# A nanobody against a bacterial carrier domain

A serine at the start of a helix, flanked by aspartate and leucine, marks the site studied here on a carrier domain-containing protein from Betaproteobacteria. Every structure was computed, and each reported effect rests on a prediction about the interface rather than a measurement.

Target sequence: MKNLAKQIIDEAIDEINADQDASGQIDKSSDTPLLSASSNVDSLALVRLLIAVERLVEEKTGKSVVVVDESAFESEQSPFTTVGALERHIETLLA

Starting nanobody: QVQLQESGGGLVQAGGSLRLSCAASGTDISLSVVGWYRQAPGKERELVAGISNKGNIYYADSVKGRFTISRDNAKNTVYLQMNSLKPEDTAVYYCAVIDFNIEGYGNIRSYWGQGTQVTVSS

Predicted complex (target, then binder):
């Protein structure tokens, strides 16, 4: 069953995609690159996505989270490389 | 080490104009996403305008046609020209520089100014 983190990310992607032309659409698949050399996602679109995630988390759970400034996650497992990585990160923030 | 100095805020009558500036030091803004955010009392911060390292530009619907973001890479400075100001534009305005590092582990770092008050009287 789809979890809350996935729901939030899917809604955020829909919001960003509403403003994007066909070449800028973000696929919701877990392996879709975000912050990587292979990504087609513009850096401003990524910023907007992360801000939408922060807002949706607060809207749905009442929790205030910071996603845009994640320098504390300078580890082997970056939360920003793919949609799936971001989902797993949001899951940890919601736990 | 990274510092952002905002200027240009103040009190203005509705219909007036202001130009905000954000001078950056300690980072090269041509490699970053730069933008202006605003926060009114009791409200969430809102991205007002942004410009990517590739020059792609975003405006919030509430400001389209009235605000213009620009960047002078030689001066390491980002600007927000605000025309046709309305009382609902009243907020503290923050500039932000957001760095993306795709090498190694991929990370995000954000830097924020102290904010400049913009007040639009009716």
């Amino acid at each position: 069953m789809k979890n809350l983190a996935k729901q939030i990310i899917d809604e955020a992607i829909d919001e960003i995609n509403a403003d994007q032309d066909a070449s800028g659409q973000i696929d919701k698949s877990s392996d879709t690159p975000l912050l990587s050399a292979s990504s087609n996602v513009d850096s401003l679109a990524l910023v907007r996505l992360l801000i939408a995630v922060e807002r949706l988390v607060e809207e749905k759970t009442g929790k205030s989270v910071v996603v845009v400034d994640e320098s504390a996650f300078e580890s082997e497992q970056s939360p920003f490389t793919t949609v799936g990585a971001l989902e797993r990160h949001i899951e940890t923030l919601l736990a | 080490q990274v510092q952002l100095q905002e200027s240009g805020g103040g009190l203005v009558q509705a219909g007036g104009s202001l130009r905000l500036s954000c001078a950056a030091s300690g980072t090269d803004i041509s490699l970053s996403v730069v933008g202006w955010y605003r926060q009114a009392p009791g409200k969430e911060r809102e991205l007002v305008a942004g410009i990517s390292n590739k020059g792609n530009i975003y405006y919030a619907d509430s400001v389209k046609g009235r605000f213009t973001i620009s960047r002078d890479n030689a001066k390491n400075t980002v600007y927000l020209q605000m025309n046709s100001l309305k009382p609902e534009d009243t907020a503290v305005y923050y500039c932000a520089v957001i760095d993306f590092n795709i090498e190694g582990y991929g990370n995000i770092r954000s830097y924020w100014g102290q904010g400049t008050q913009v007040t639009v009287s009716s």

Residues are numbered sequentially along each chain, not by an antibody scheme. All mutations were in the binder, and each mutant was built from the best design so far.

## Ile108Val

Ile108, in CDR3, lay against the target's Phe80 and made a backbone hydrogen bond with its Ser71. Against the starting design, Ile108Val likely tied on binding. Valine touched target Val68 and Phe80, suggesting that a slightly smaller branched hydrocarbon could serve. Isoleucine was retained.

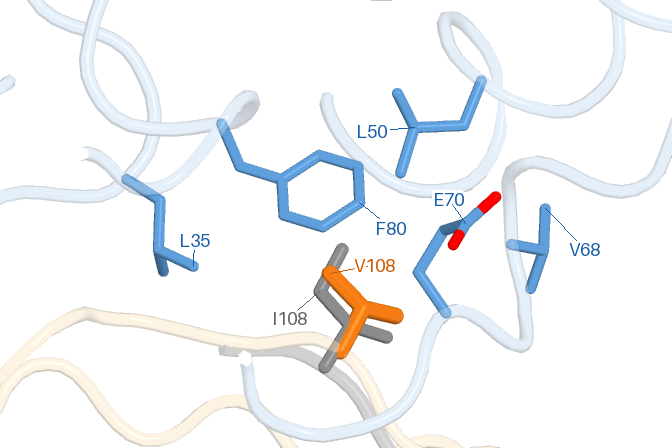
Ile108Val (old side chain gray, new one orange) is shown with target residues in blue, including Val68 and Phe80. In every panel, a dashed line is a polar contact in that particular model; only those that persist from model to model count as bonds in the text.

## Ile98Tyr

Ile98, also in CDR3, rested on target Val47 and Val68. With Ile98Tyr in place, the binder far outperformed the starting design in predicted binding. Tyrosine met the same valines, so the contacts alone did not explain the gain, although a broad ring may cover this nonpolar surface more fully. This mutant became the best design so far.

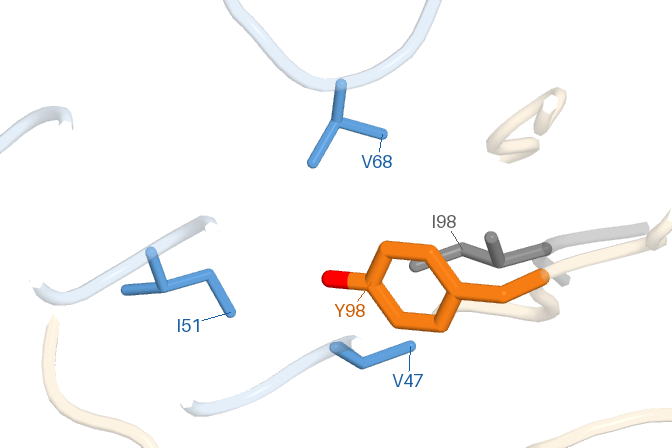
Ile98Tyr is shown with target Val47, Ile51 and Val68.

## Phe100Glu, Tyr105Ser and Ile108Phe

In CDR3, Phe100 touched target Leu35, Ser43 and Val47, Tyr105 lay along the target loop from Ala72 to Pro79, and Ile108 met target Leu35, Val68 and Phe80. For the binder carrying Phe100Glu, Tyr105Ser and Ile108Phe, predicted association was strongly disfavored relative to the best design so far. Glu100 hydrogen-bonded to Ser43 but gave up the nonpolar contacts, Ser105 hardly reached the target, and Phe108 shifted toward the helix. Lost packing was a plausible cause, and the set was discarded.

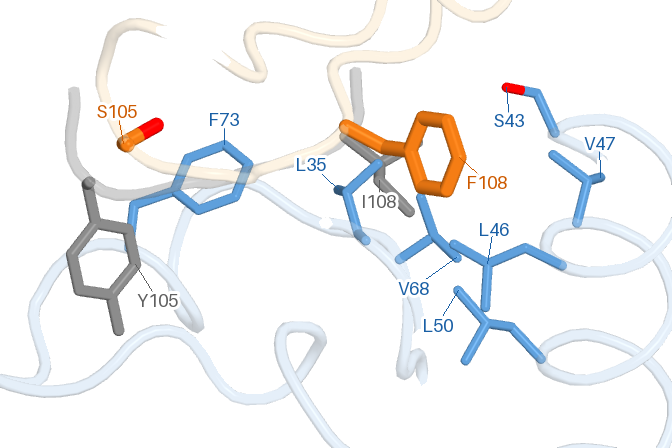
Ile108Phe and Tyr105Ser are shown with target residues including Leu35, Leu46, Val47 and Phe73.

## Asp99Glu, Phe100Leu and Ser110Leu

Within CDR3, Asp99 had no stable partner, Phe100 lay on target Leu35, Ser43 and Val47, and Ser110 hydrogen-bonded to target Asp69. Together, Asp99Glu, Phe100Leu and Ser110Leu were predicted to make the nanobody bind better. Glu99 remained unengaged and Leu100 only grazed the target, whereas Leu110 packed against Val68 and Asp69 and paired with the Asp69 backbone. That added packing may have helped, although its contribution was not isolated. All three were carried forward.

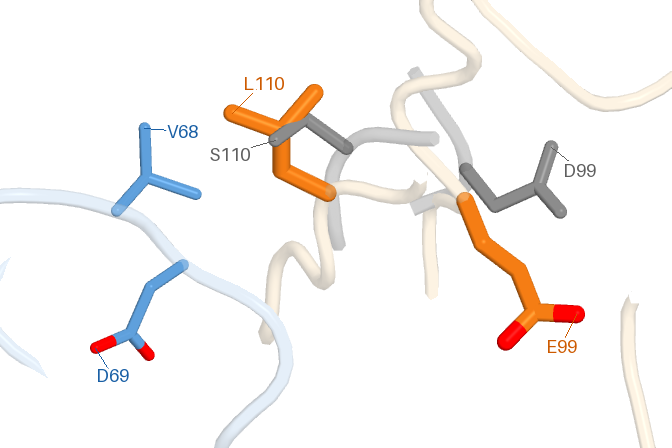
Ser110Leu and Asp99Glu are shown with target Val68 and Asp69.

## Asn53Tyr

Asn53, in CDR2, hydrogen-bonded to Ser43, the target's helix-start serine. Following Asn53Tyr, the binder was predicted to bind more weakly. The ring rested on Ser43 without that bond, and the bond between binder Ser52 and target Asp42 also disappeared. This polar spot probably suited a compact hydrogen-bonding partner, so asparagine stayed.

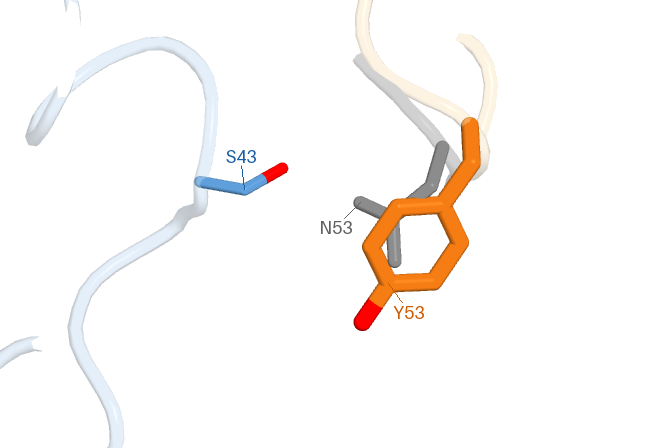
Asn53Tyr is shown with target Ser43.

## Gly50Ser, Asn101Ser and Ile108Met

Gly50 in CDR2 and Asn101 in CDR3 only brushed target Leu44 and Leu35, respectively, while Ile108 contacted target Leu35, Val68 and Phe80. In the mutant combining Gly50Ser, Asn101Ser and Ile108Met, predicted recognition was poorer. Both serines remained marginal. Methionine reached further, to target Leu46, Val47 and Leu50, but CDR2 lost contacts with target Asp42. Wider packing in one place may have unsettled another, and the set was dropped.

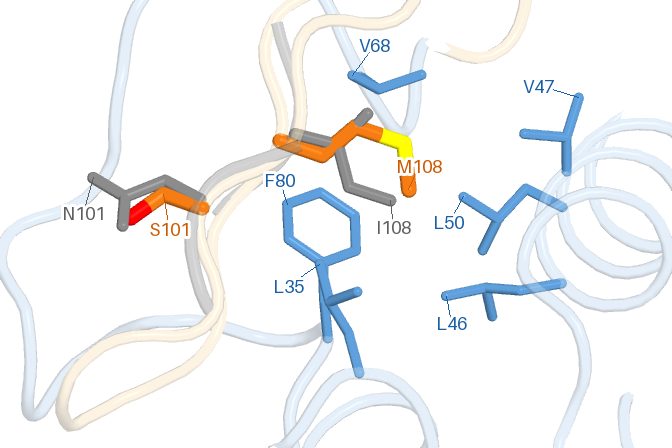
Ile108Met and Asn101Ser are shown with target Leu35, Leu46, Val47, Leu50, Val68 and Phe80.

## Asn53Glu

Asn53 still supplied a hydrogen bond to target Ser43. Against the best design so far, Asn53Glu likely tied on binding. Glutamate kept the bond, which apparently mattered more than length or charge. The mutation was not adopted from this mutant.

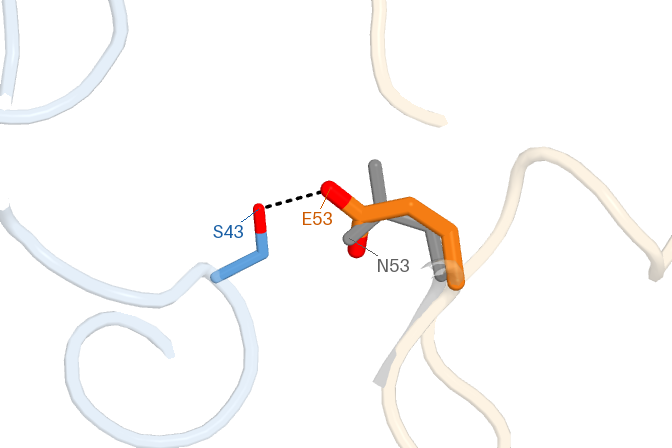
Asn53Glu is shown with target Ser43.

## Leu100Phe, Arg109Tyr and Leu110Ala

Leu100 skimmed target Leu35 and Ser43, Arg109 in CDR3 lay on target Ala72, and Leu110 engaged target Val68 and Asp69. With Leu100Phe, Arg109Tyr and Leu110Ala in place, the binder underperformed the best design so far in predicted binding. Phe100 regained its earlier contacts, but Tyr109 found no lasting partner and Ala110 scarcely reached Val68. These losses, along with others in CDR2, probably outweighed the recovery. None of the mutations was kept.

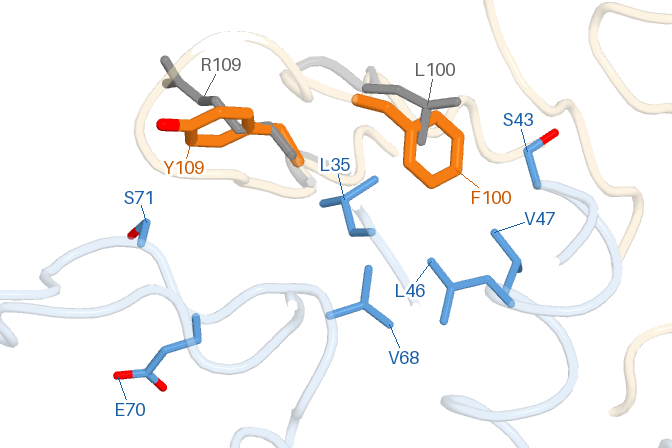
Leu100Phe and Arg109Tyr are shown with target residues including Leu35, Ser43, Val47 and Glu70.

## Gly106Leu, Asn107Asp and Ile108Thr

In CDR3, the Gly106 backbone bonded to target Ser78, Asn107 packed on target Ala72 and Phe73 and bonded to the latter's backbone, and Ile108 met target Leu35, Val68 and Phe80. For the binder carrying Gly106Leu, Asn107Asp and Ile108Thr, modelled association was heavily disfavored. Leu106 now lay on Leu46 and Val47, Asp107 lost the hydrogen bond, and Thr108 moved to Phe73. The loop seemed to have slipped out of register, perhaps because its anchors had become more polar. The set was rejected.

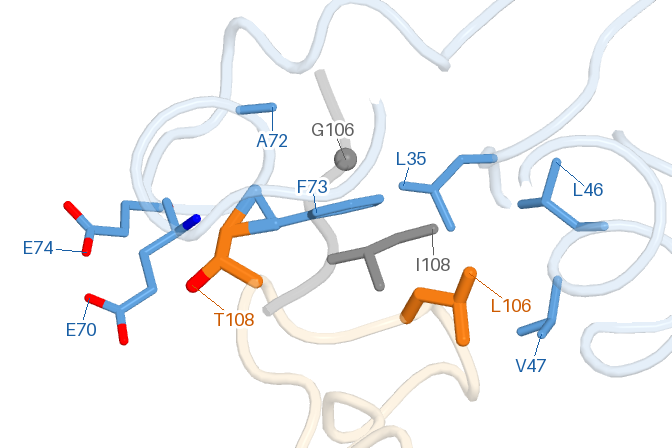
Ile108Thr and Gly106Leu are shown with target residues including Leu46, Val47 and Phe73.

## Ile51Phe, Asn56Lys and Ile108Trp

In CDR2, Ile51 grazed target Leu44 and Asn56 hydrogen-bonded to target Asp42, while Ile108 occupied its nonpolar patch. Ile51Phe, Asn56Lys and Ile108Trp were predicted to make the nanobody bind far worse. No reliable complex emerged, so contacts could not explain the result. Crowding by the larger side chains was one possibility, and none was retained.

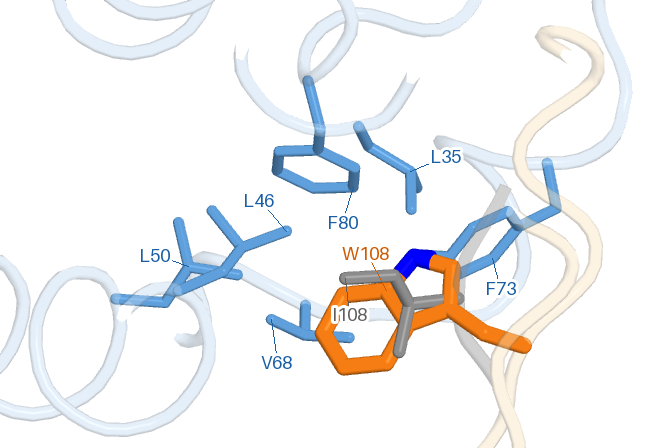
Ile108Trp is shown with target residues including Leu35, Val68 and Phe80.

## Ser52Arg, Tyr58Pro and Leu110His

In CDR2, Ser52 bonded to target Asp42 and touched Leu44, and Tyr58 lay against target Leu44 and Arg48. Leu110 engaged target Val68 and Asp69. Following Ser52Arg, Tyr58Pro and Leu110His, the binder was expected to bind much more weakly. Its placement was too uncertain to assign contacts. Arginine may have been too large, or proline may have distorted the strand. The set was abandoned.

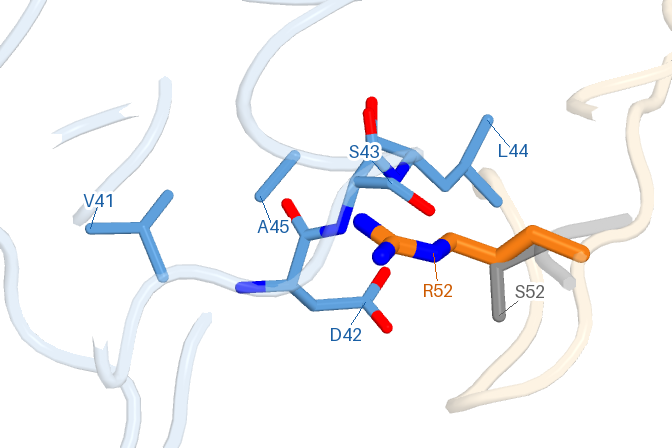
Ser52Arg, with the mutant laid onto the earlier design's pose, is shown beside target Asp42, Ser43 and Leu44.

## Asn53Glu, Tyr105Ser and Gly106Leu

Asn53 bonded to target Ser43, Tyr105 touched target Ser75, Glu76 and Thr81, and the Gly106 backbone bonded to target Ser78. In the mutant combining Asn53Glu, Tyr105Ser and Gly106Leu, predicted recognition was better. Both hydrogen bonds survived, Ser105 stayed on Ser75, and Leu106 took over the Thr81 contact. Since Asn53Glu alone had been neutral, the gain probably arose in CDR3. Both CDR3 mutations had appeared in weaker mutants that also altered Ile108, suggesting that context mattered. All three were carried forward.

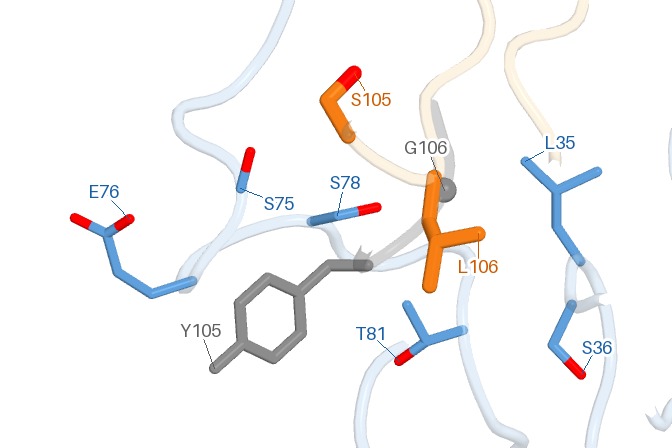
Gly106Leu and Tyr105Ser are shown with target residues including Ser75, Ser78 and Thr81.

## Ile102Met

Ile102, in CDR3, leaned on target Leu35 and Ser36. Against the best design so far, Ile102Met likely tied on binding. Methionine kept only the Leu35 contact, which was apparently sufficient. Isoleucine remained.

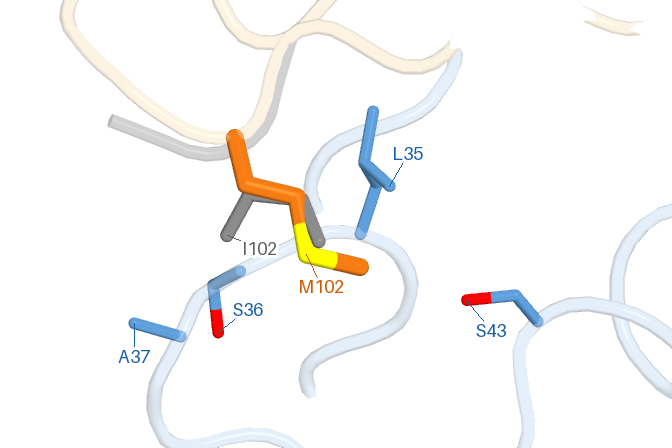
Ile102Met is shown with target Leu35, Ser36, Ala37 and Ser43.

## Glu53Asp, Asn56Phe and Ile57Val

In CDR2, Glu53 bonded to target Ser43, Asn56 bonded to target Asp42, and Ile57 brushed target Leu44. With Glu53Asp, Asn56Phe and Ile57Val in place, the binder matched the best design so far in predicted binding. Asp53 kept its bond, Val57 stayed peripheral, and Phe56 rested on Asp42 without bonding, so that hydrogen bond seemed replaceable. The set was not adopted.

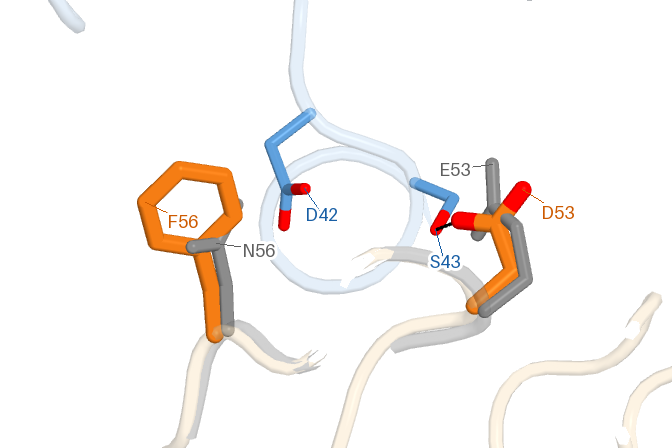
Asn56Phe and Glu53Asp are shown with target Asp42 and Ser43.

## Glu53Asp

Glu53 had target Ser43 as its partner. For the binder carrying Glu53Asp alone, predicted association was on par with the best design so far. Aspartate preserved the hydrogen bond, and its proximity to the like-charged target Asp42 carried no evident cost. Glutamate stayed.

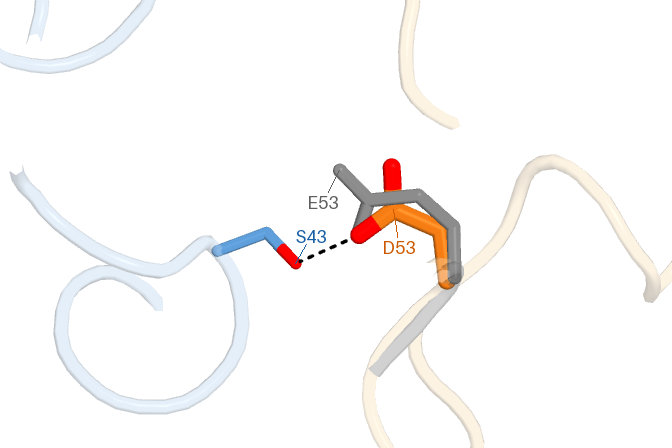
Glu53Asp is shown with target Ser43.

## Leu100Asn

Leu100 made only glancing contact with target Leu35 and Ser43. Leu100Asn was predicted to make the nanobody bind worse. Asparagine packed against Leu35, while binder Ile102 lost target Ser36. A polar amide was probably a poor neighbor for the target's leucine, and Leu100 was kept.

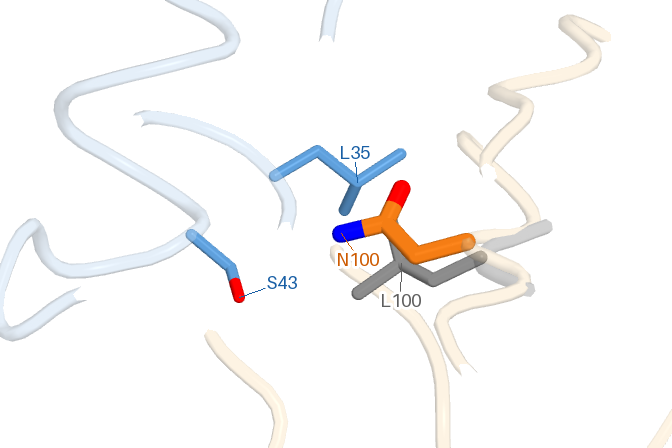
Leu100Asn is shown with target Leu35 and Ser43.

## Tyr98Ala

Tyr98 lay against target Val47. Following Tyr98Ala, the binder was predicted to bind far more weakly. Alanine still touched Val47, but binder Asn56 and Tyr58 lost their packing on target Asp42 and Arg48. Together with the isoleucine result, this suggested that a large ring helped seat the whole interface. Tyrosine was retained.

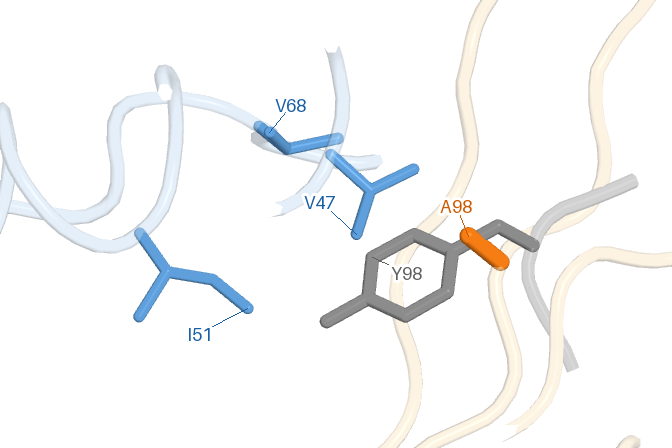
Tyr98Ala is shown with target Val47, Ile51 and Val68.

## Leu100Ser, Ser105Thr and Leu110Ser

Leu100 skimmed target Leu35 and Ser43, Ser105 touched target Ser75, and Leu110 packed on target Val68 and Asp69 while pairing with the Asp69 and Glu70 backbone. In the mutant combining Leu100Ser, Ser105Thr and Leu110Ser, predicted recognition was poorer. Ser100 and Thr105 made only faint contact, and Ser110 kept the backbone bonds without the packing. Reduced nonpolar contact was the likely cause, and the set was discarded.

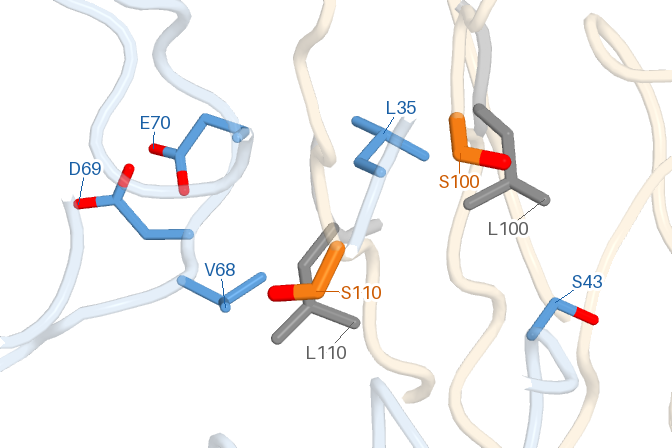
Leu110Ser and Leu100Ser are shown with target residues including Leu35, Val68, Asp69 and Glu70.

## The final design

The best design overall carried Asn53Glu, Ile98Tyr, Asp99Glu, Phe100Leu, Tyr105Ser, Gly106Leu and Ser110Leu. It was predicted to bind far better than the starting nanobody, with a confidently modelled interface.

Final sequence: QVQLQESGGGLVQAGGSLRLSCAASGTDISLSVVGWYRQAPGKERELVAGISEKGNIYYADSVKGRFTISRDNAKNTVYLQMNSLKPEDTAVYYCAVYELNIEGSLNIRLYWGQGTQVTVSS

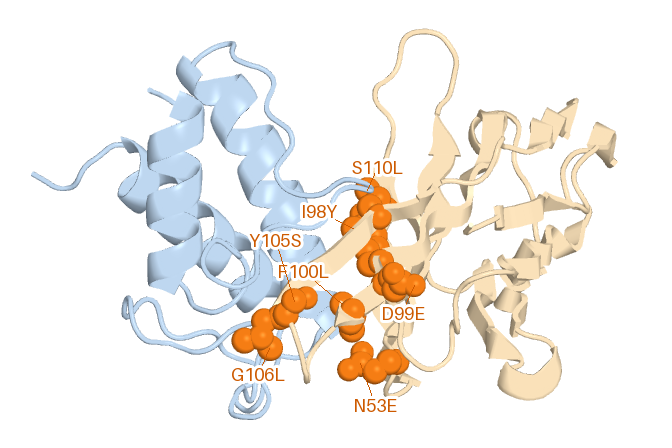
The final complex is shown with the target in pale blue, the binder in pale orange and the side chains that differ from the start as orange spheres.

## What the target asks of a binder

The predictions favored nonpolar coverage of the target's Leu35, Val47, Val68 and Phe80. The clearest preference was for tyrosine at binder position 98, over Val47. Position 108 suited isoleucine or valine, and position 102 accepted isoleucine or methionine. Leucines at 100, 106 and 110 were favored as parts of combinations. Around this core, the best design placed a hydrogen-bonding side chain at 53 against target Ser43, where asparagine, glutamate and aspartate all served, and CDR3 made hydrogen bonds along the target loop from Asp69 to Ser78.

The predictions argued against a small residue at 98, tyrosine at 53 and a polar residue at 100. Larger or polar residues at 108, and replacements for Leu110, also warranted caution, although these were tested only alongside other mutations.